The target is the MATH domain of DDB_G0290971, a TNF receptor-associated factor family protein from Dictyostelium discoideum.

Target sequence (the domain only, numbered from its first residue): KNSIIFATFSTHKLKRVNEGISTVPLDVGNNKFKLTLYPNGYDESNKGNISAYLYRVSINEPAVKVSFTFVFNNQDSRKNRTYRIQEYTFNGGATSGWGYPKTLKTVDVDSANGWLTDEDKLVIGLRI

Starting binder, an antibody Fv with each chain numbered sequentially from its own first residue: VH: EVQLQQSGAELVRPGALVKLSCKASGFTSTLYTMHWVKQRPEQGLELIGWINPSDLLTIYDPKFQDKASITADTSSNTAYLQLSSLTSEDTAVYYCARLEDGSLDYWGQGTTLTVSS VL: DIKMTQSPSSMSASLGESVTITCKASRDIEDDLSWYQQKPWKSPKTLIYYADKLADGVPSRFSGSGSGQDYSLTISSLESDDTATYYCLQSEDVLPTFGSGTKLELK

In silico complex, binder last:
């Protein structure tokens, strides 16, 4: 099944490594996930890059295998960046997640480069 | 001074469970992912997985997903690697290492695990 | 995950010579490639990070190059102390992966 969920993020105030912005829980079948964006990197090794991770929120559930894609939307759709994960198994009993530690460079994310909307938001599509 | 101090050598029987530790000092451990690496005698390096102490997210190589459990205790700045259902294939040196600037820049001294009948 | 193909698996060389070790990734890793030296009974040591940047304290006779999927470590003016096993590591992906290693012995 293909599900497309769009999320918008205000990234302009987050400057610390390890600071994330998360969606509300997203229902995908019988499972709940959240998308967390780290505008200045998930950890020090990824500082200066936007990290994006999909976390499983539903706990005490059977493991589930999913494929998913992040689509970072540019005002010029030819410049969209896609990040695909195939057949990852999310465990049900512990914190479980997967994603991309480096996507866009933090310094490149501005309106001039087409990454921010008129409301200063970065728009990410999640296909799952 | 960045240090990763690992627990001492272990000699265990097949089928047992063991928990190895890696205590971090000299840096803000919640800003770094902590990686566990296996090296069998005369073999190469294999990444088992990693943990981020800030959110406790763990990532495993699928090869180790049913063998290893990685945890962390942020109050003591210690990461743990638990290995279950031990066999002779688990005899190895296990390292913890910190990822910085795209490389594992600091490594623990290694813990030797011997699984012997 | 990203497969790293490292070659050669072993090599011998003489003092003063230059050698090159290669790693090929199964997809573009955008220079997120590091090189390590490991001597027997010791933890690995970082030589090169971000494909071509020399780690602190590493002699300049070690150098890294490459981009995309293809990366190389070159050791010039070999010294006896360079006898070791060398590994590459990609860290572009959530799950980093090592190459299989290259044993270098000096004659």
């Amino acid at each position: 099944k293909n599900s497309i969920i769009f999320a918008t993020f205000s990234t302009h105030k987050l400057k610390r490594v390890n600071e994330g912005i998360s969606t509300v829980p997203l229902d995908v079948g019988n499972n709940k996930f959240k998308l967390t964006l780290y505008p200045n990197g998930y950890d020090e090794s990824n500082k200066g890059n936007i990290s994006a991770y999909l976390y499983r929120v539903s706990i005490n559930e059977p493991a589930v295998k999913v494929s998913f894609t992040f689509v970072f939307n540019n005002q010029d759709s030819r410049k969209n960046r896609t990040y695909r994960i195939q057949e990852y198994t999310f465990n049900g009993g512990a914190t479980s997640g997967w994603g991309y530690p480096k996507t866009l460079k933090t310094v490149d994310v501005d309106s001039a480069n087409g990454w921010l909307t008129d409301e200063d938001k970065l728009v990410i599509g999640l296909r799952i | 001074e960045v240090q990763l101090q690992q627990s001492g050598a272990e000699l265990v029987r097949p089928g047992a469970l063991v928990k190895l530790s890696c205590k971090a000092s000299g840096f803000t451990s919640t800003l770094y992912t902590m990686h566990w690496v296996k090296q069998r005698p005369e073999q190469g390096l294999e990444l088992i997985g990693w943990i981020n102490p800030s959110d406790l997210l763990t990532i495993y190589d699928p090869k180790f997903q049913d063998k290893a459990s990685i945890t962390a205790d942020t109050s003591s700045n210690t990461a743990y690697l638990q290995l279950s259902s031990l066999t002779s294939e688990d005899t190895a040196v296990y390292y913890c290492a910190r990822l910085e600037d795209g490389s594992l820049d600091y490594w623990g001294q290694g813990t030797t695990l011997t699984v012997s009948s | 995950d990203i497969k790293m193909t490292q070659s050669p698996s072993s090599m011998s060389a003489s003092l003063g010579e230059s050698v090159t070790i290669t790693c090929k990734a199964s997809r573009d890793i955008e220079d997120d490639l590091s090189w390590y030296q490991q001597k027997p009974w010791k933890s690995p040591k970082t030589l090169i990070y971000y494909a071509d940047k020399l780690a602190d304290g590493v002699p300049s006779r070690f150098s890294g190059s490459g981009s995309g999927q293809d990366y190389s470590l070159t050791i010039s003016s070999l010294e006896s102390d360079d006898t070791a096993t060398y590994y590459c590591l990609q860290s572009e992906d959530v799950l980093p992966t090592f190459g299989s290693g290259t044993k270098l012995e000096l004659k």

Every structure and every effect described here is computed by a prediction model, not measured, and real binding may differ.

Problem: True or false: compared with the working design, which is so far the starting binder, the mutation VH Thr33Asp changes predicted binding to the target very little.

Solution: False; predicted binding deteriorates, and the starting binder remains the working design. Thr33 sits in CDR-H1, where it packs against target Tyr42 and Asp43 and hydrogen-bonds to Asp43. The model offers no trustworthy placement for the variant, so its new contacts can't be read. A plausible reason is charge: an aspartate here would put a second negative group beside the target's Asp43.

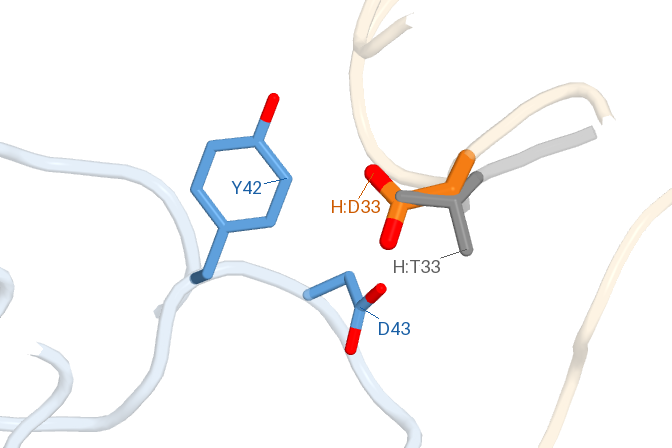
Close-up of VH Thr33Asp with target residues Tyr42 and Asp43; the old side chain is gray, the new one orange and the target's residues blue. Throughout, dashed lines are the polar contacts of just the one model drawn; some don't hold up in repeat predictions, and the text doesn't count them.

Problem: Indicate whether VH Ser54Lys/VL Val94Tyr raises, lowers or preserves predicted binding to the target.

Solution: It lowers it, and neither mutation is kept. In the working design, Ser54 of CDR-H2 hydrogen-bonds to target Asn18, while Val94 of CDR-L3 packs against a broad patch: Tyr53, Trp98, Gly99, Tyr100 and Pro101. The variant's pose is too uncertain to show what replaces these contacts. Both new side chains are much larger than the old ones, so crowding is possible, but the trial can't say which mutation does the harm.

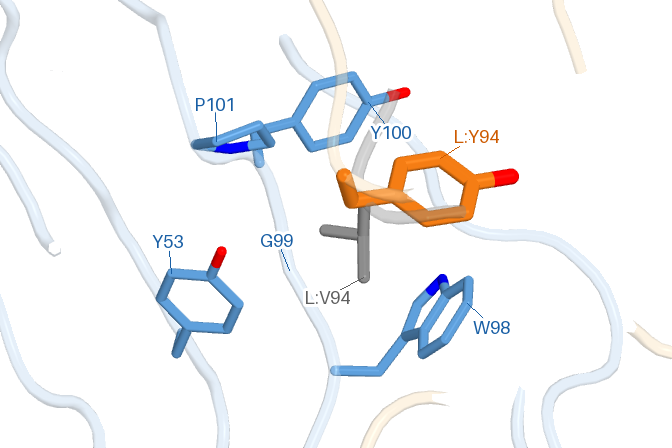
Close-up of VL Val94Tyr with target residues Tyr53, Trp98, Gly99, Tyr100 and Pro101.

Problem: For my report I need a short answer, if you would be so kind: what is the expected effect of VH Asp55Leu on binding?

Solution: It is expected to diminish binding, so Asp55 stays. This CDR-H2 residue hydrogen-bonds to two target tyrosines, Tyr42 and Tyr55, and also packs against Tyr42. The model can't place the variant reliably, but the chemistry suggests a cause: leucine's side chain can't form hydrogen bonds, so the polar link to the two tyrosines would be given up.

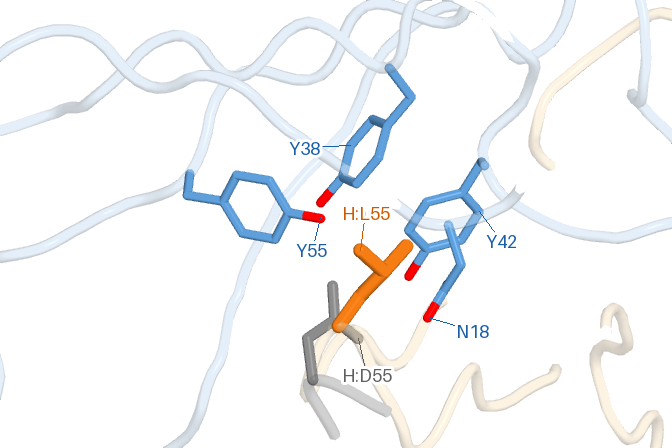
Close-up of VH Asp55Leu, the variant laid onto the earlier design's pose, with target residues Asn18, Tyr38, Tyr42 and Tyr55.

Problem: Does VH Leu99Phe weaken the predicted interaction between the binder and the target?

Solution: Yes, the interaction is predicted to weaken, and the mutation is dropped. Leu99 lies in CDR-H3 and packs against target Ser45, a small polar residue. With no dependable pose for the variant, the contacts of Phe99 stay unknown. Phenylalanine is bulkier than leucine, and perhaps there is no room for the extra size beside Ser45.

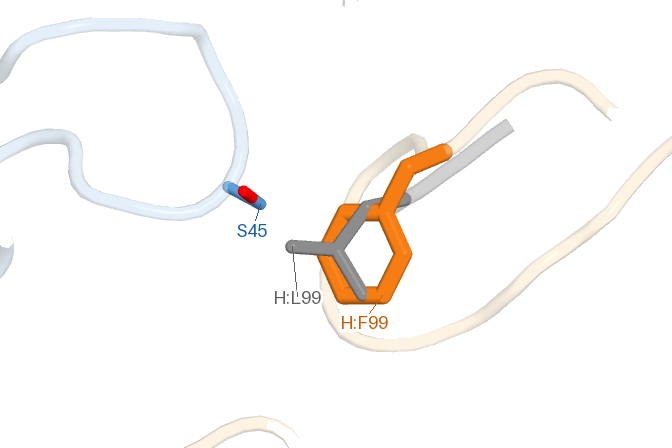
Close-up of VH Leu99Phe with target residue Ser45.

Problem: Is VH Leu31Ile/VL Val94Pro tolerated without loss of predicted affinity?

Solution: Yes, and predicted affinity even improves by a large margin; both mutations enter the working design. In CDR-H1, Leu31 packs against target Glu44, whereas Ile31 packs against Val17, Asn18 and Asp43. The backbone-to-backbone hydrogen bond with Glu44 is kept. In CDR-L3, Pro94 still covers Tyr53, Trp98, Gly99 and Pro101, losing only Tyr100. Elsewhere, VH Gln65 gains a hydrogen bond to Asn91, and VH Asp55 loses the one to Tyr55. Proline is more rigid than valine, which may help hold the loop in place, but the two mutations arrive together and this trial can't divide the credit.

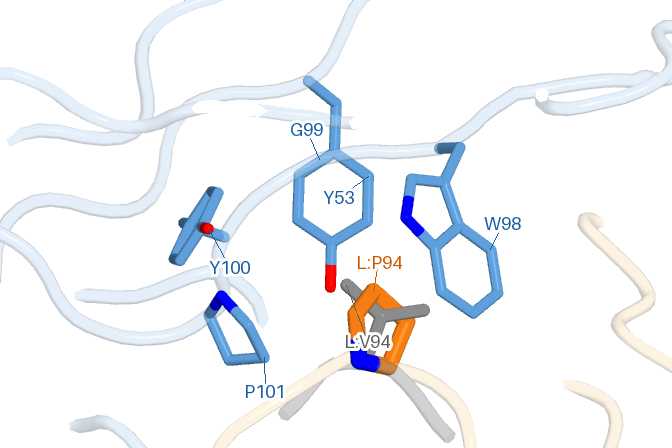
Close-up of VL Val94Pro with target residues Tyr53, Trp98, Gly99, Tyr100 and Pro101.

Problem: Does the VL Glu92Arg variant represent an improvement in predicted binding to the target?

Solution: Yes, an improvement, and Arg92 joins the working design. Glu92, in CDR-L3, makes only slight contact with target Tyr100 and Pro101. Arg92 packs against Tyr100, and its side chain hydrogen-bonds to the backbone of Lys102. The price is small: VH Leu57 no longer packs against Tyr53. The likely reason is reach, since arginine's long side chain can both lie against an aromatic ring and form a hydrogen bond.

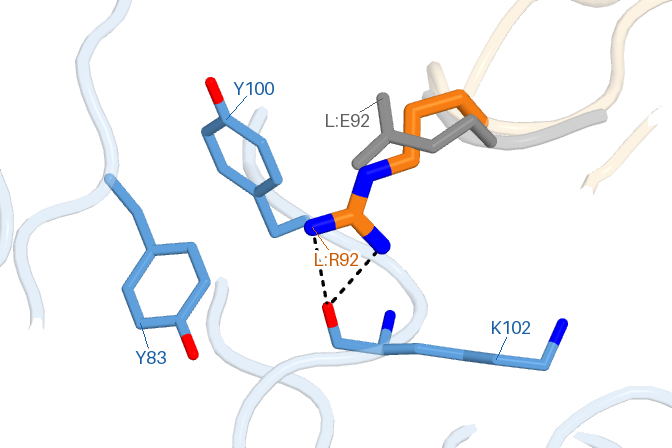
Close-up of VL Glu92Arg with target residues Tyr83, Tyr100 and Lys102.

Problem: True or false: compared with the working design, VH Asn52Lys changes predicted binding to the target very little.

Solution: False; predicted binding deteriorates, and Asn52 is retained. In CDR-H2, Asn52 hydrogen-bonds to target Tyr42 and packs against it. Lys52 keeps the packing, and its side chain hydrogen-bonds to Asn18 and to the backbone of Tyr42. On its own, that looks like a fair exchange. Its neighbors lose ground, however: Ile31 leaves Val17, and both Asp55 and Leu57 stop packing against Tyr42. The longer lysine may disturb the residues around it.

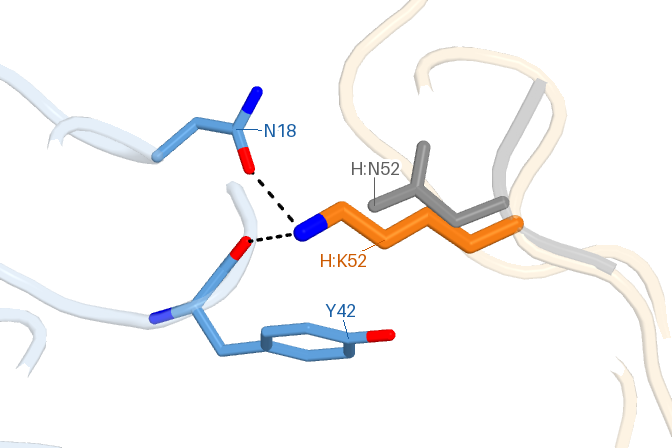
Close-up of VH Asn52Lys with target residues Asn18 and Tyr42.

Problem: Indicate whether VL Arg92Phe/VL Pro94Val raises, lowers or preserves predicted binding to the target.

Solution: It lowers it, by a large margin, so Arg92 and Pro94 both stay. Phe92 packs against target Lys102 but gives up Tyr100 and the hydrogen bond to the backbone of Lys102, which its side chain can't make. Val94 touches the same four residues as Pro94. VH Leu57 gains Tyr53 and Gly97, and VH Thr58 gains a hydrogen bond to the backbone of Thr95. Against that, VH Ile31 loses its backbone hydrogen bond with Glu44, VH Leu99 its packing on Ser45, and VL Asp93 its packing on Trp98. The lost arginine hydrogen bond may matter, though the paired mutations can't be separated.

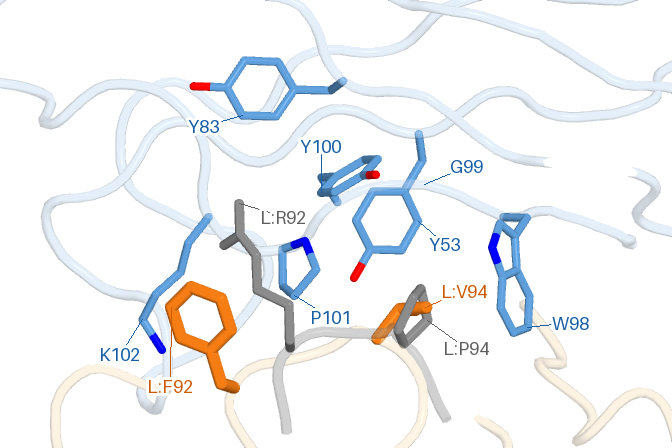
Close-up of VL Arg92Phe/VL Pro94Val with target residues Tyr53, Tyr83, Trp98, Gly99, Tyr100, Pro101 and Lys102.

Problem: For my report I need a short answer, if you would be so kind: what is the expected effect of VH Ile31Leu on binding?

Solution: It is expected to have practically no effect, and the working design keeps Ile31. Leu31 packs against target Val17 and Glu44 instead of Val17, Asn18 and Asp43, with the backbone hydrogen bond to Glu44 intact. Some neighboring contacts appear, including hydrogen bonds from Thr33 to Asp43 and from Asp55 to Tyr55, while VH Leu57 loses Tyr42 and VL Arg92 loses Tyr100. Leucine and isoleucine are equally greasy and alike in size, which fits the even result. It also hints that Pro94 mattered more than Ile31 when the two came in together.

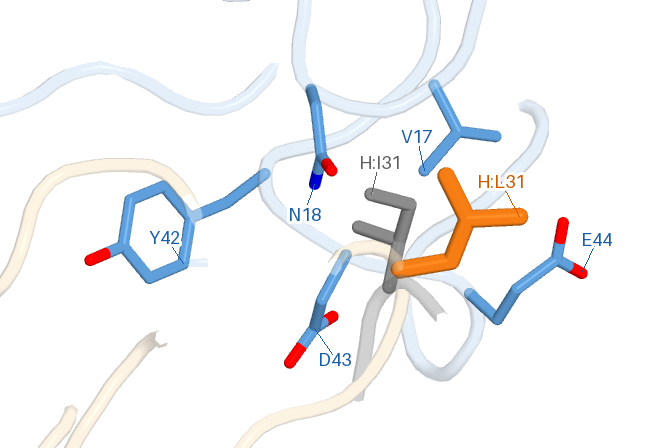
Close-up of VH Ile31Leu with target residues Val17, Asn18, Tyr42, Asp43 and Glu44.

Problem: Does VH Asp101Glu weaken the predicted interaction between the binder and the target?

Solution: No, the interaction is predicted to be essentially unaffected, and Asp101 remains. This CDR-H3 residue only grazes target Ser45, and Glu101 does the same. The charge is unchanged and the side chain is slightly longer, so at a spot with so little contact there is probably not much to win or lose.

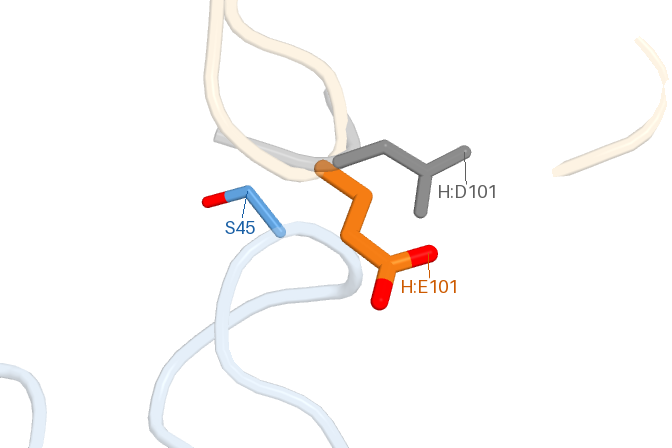
Close-up of VH Asp101Glu with target residue Ser45.

Problem: Is VH Leu57Ser tolerated without loss of predicted affinity?

Solution: No, predicted affinity is lost, and the drop is large; Leu57 stays. In the working design this CDR-H2 residue packs against target Tyr42 and Tyr55. The model finds no pose for the variant that can be relied on. Serine is small and polar, so it would probably leave the tyrosines without a greasy partner.

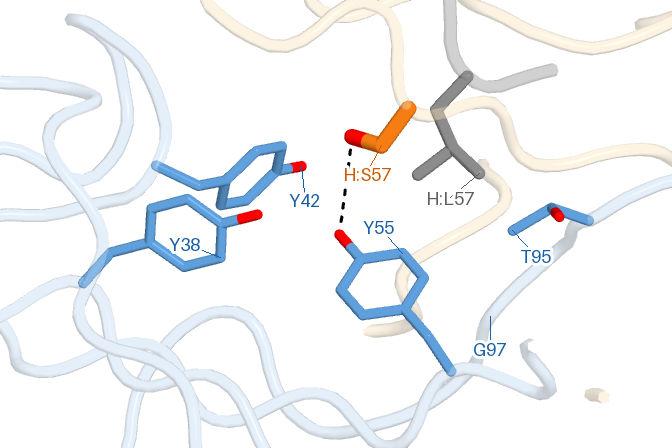
Close-up of VH Leu57Ser with target residues Tyr38, Tyr42, Tyr55, Thr95 and Gly97.

Problem: Does the VL Asp93His variant represent an improvement in predicted binding to the target?

Solution: No, a regression, and a large one; Asp93 is kept. Asp93, in CDR-L3, packs against target Trp98. His93 loses that contact and merely brushes Tyr100 and Pro101. Its neighbors suffer too: Arg92 leaves Tyr100 and ends up near the like-charged Lys102, and Pro94 loses Tyr53. VH Leu57 gains Tyr53 and Gly97, apparently without making up the difference. The bulkier histidine may push this tightly packed loop out of place.

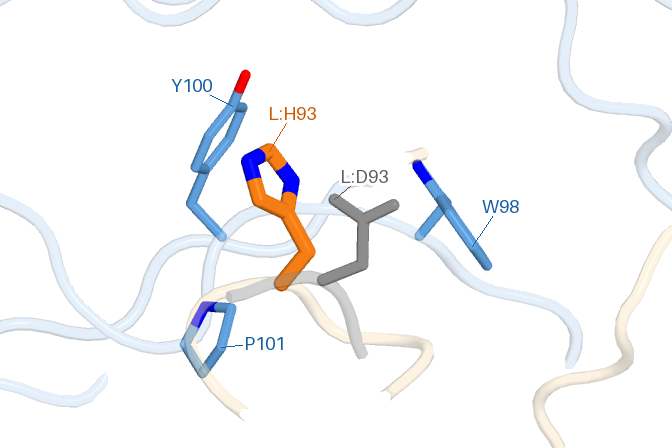
Close-up of VL Asp93His with target residues Trp98, Tyr100 and Pro101.

Problem: True or false: compared with the working design, VL Arg92Leu/VL Pro94Leu changes predicted binding to the target very little.

Solution: False; predicted binding deteriorates sharply, and neither mutation is adopted. Leu92 hardly meets target Pro101, so the packing on Tyr100 and the hydrogen bond to the backbone of Lys102 are gone. Leu94 touches the same residues as Pro94. VL Asp93 also loses Trp98 and VH Ile31 loses Val17, while VH Leu57 gains Tyr53 and Gly97. Leucine's side chain can't hydrogen-bond as arginine's does, a likely part of the loss, but the share due to position 94 remains open.

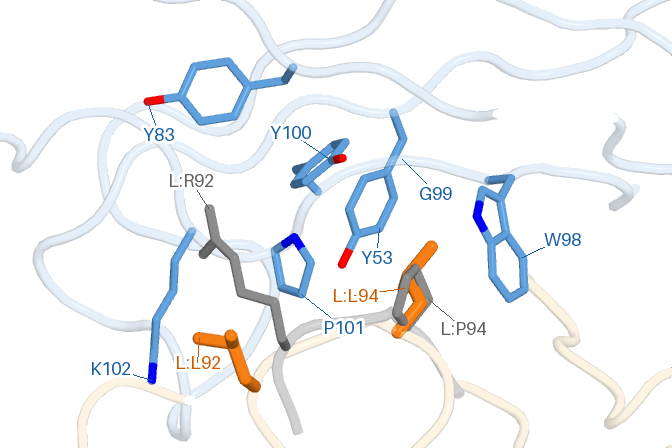
Close-up of VL Arg92Leu/VL Pro94Leu with target residues Tyr53, Tyr83, Trp98, Gly99, Tyr100, Pro101 and Lys102.

Problem: Indicate whether VH Gly102Ala raises, lowers or preserves predicted binding to the target.

Solution: It lowers it, so Gly102 stays. The residue lies in CDR-H3, and its backbone hydrogen-bonds to target Ser45, a bond that Ala102 retains. The visible change is in CDR-H1: Ile31 swaps Val17, Asn18 and Asp43 for Glu44, while Thr33 gains packing and a hydrogen bond at Asp43. Alanine's added methyl group may cause a small shift, but the contacts don't fully explain the result.

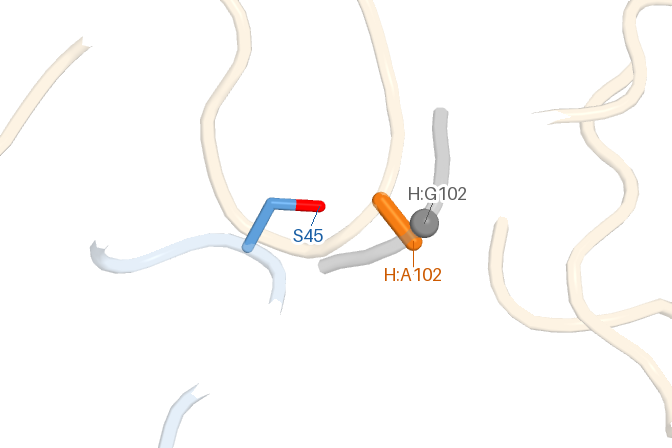
Close-up of VH Gly102Ala with target residue Ser45.

Problem: For my report I need a short answer, if you would be so kind: what is the expected effect of VH Leu57Phe on binding?

Solution: It is expected to enhance binding, and Phe57 enters the working design. Leu57 packs against target Tyr42 and Tyr55. Phe57 gives up Tyr42, keeps Tyr55 and adds Ser96 and Gly97. The larger, flat aromatic ring probably covers more of this strand surface than leucine can.

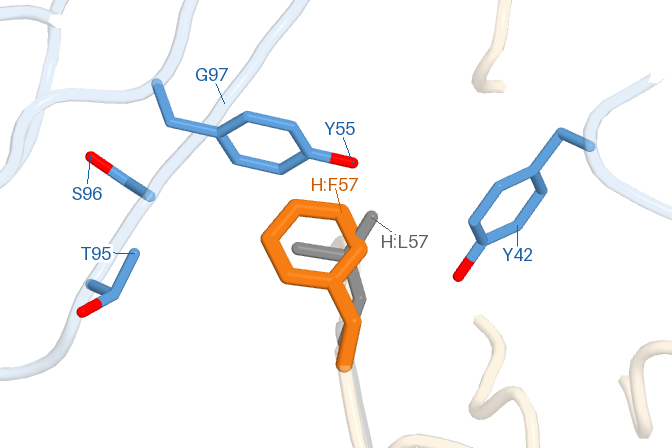
Close-up of VH Leu57Phe with target residues Tyr42, Tyr55, Thr95, Ser96 and Gly97.

The overall best design is therefore the starting binder with VH Leu31Ile, VH Leu57Phe, VL Glu92Arg and VL Val94Pro, predicted to bind far better than the start: VH: EVQLQQSGAELVRPGALVKLSCKASGFTSTIYTMHWVKQRPEQGLELIGWINPSDLFTIYDPKFQDKASITADTSSNTAYLQLSSLTSEDTAVYYCARLEDGSLDYWGQGTTLTVSS VL: DIKMTQSPSSMSASLGESVTITCKASRDIEDDLSWYQQKPWKSPKTLIYYADKLADGVPSRFSGSGSGQDYSLTISSLESDDTATYYCLQSRDPLPTFGSGTKLELK

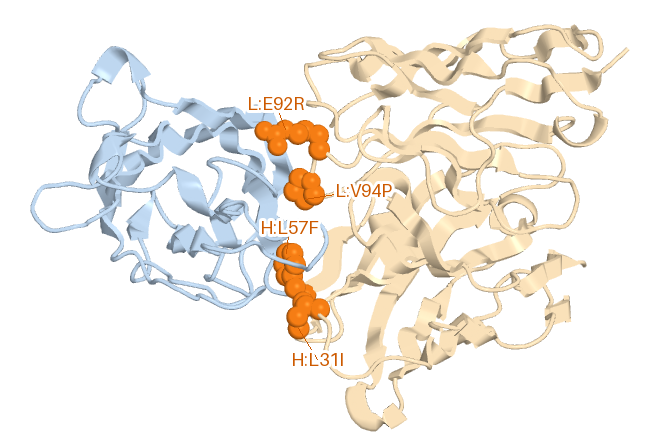
The whole final complex, with the target pale blue, the binder pale orange and the side chains that differ from the start shown as orange spheres.

What does this target want from a binder? The predictions favor a large greasy side chain at VH 57, against Tyr55 and the Ser96 and Gly97 strand: phenylalanine is preferred to leucine, and serine fares badly. At VL 92 they favor arginine, which reaches Tyr100 and the backbone of Lys102; glutamate does less well, and phenylalanine and leucine fail in company with changes at 94. Proline at VL 94 suits the patch around Tyr53, Trp98 and Pro101, although every test of that position came paired with another mutation. Next to it, Asp93 is best left alone.

Around Tyr42, the predictions favor keeping the polar side chains of VH Asn52 and Asp55. VH 31 needs a greasy residue, with leucine and isoleucine about equal. Near Asp43, adding negative charge at VH 33 is best avoided. In CDR-H3, Leu99 and Gly102 beside Ser45 tolerate neither of the enlargements tried, whereas position 101 accepts aspartate or glutamate alike.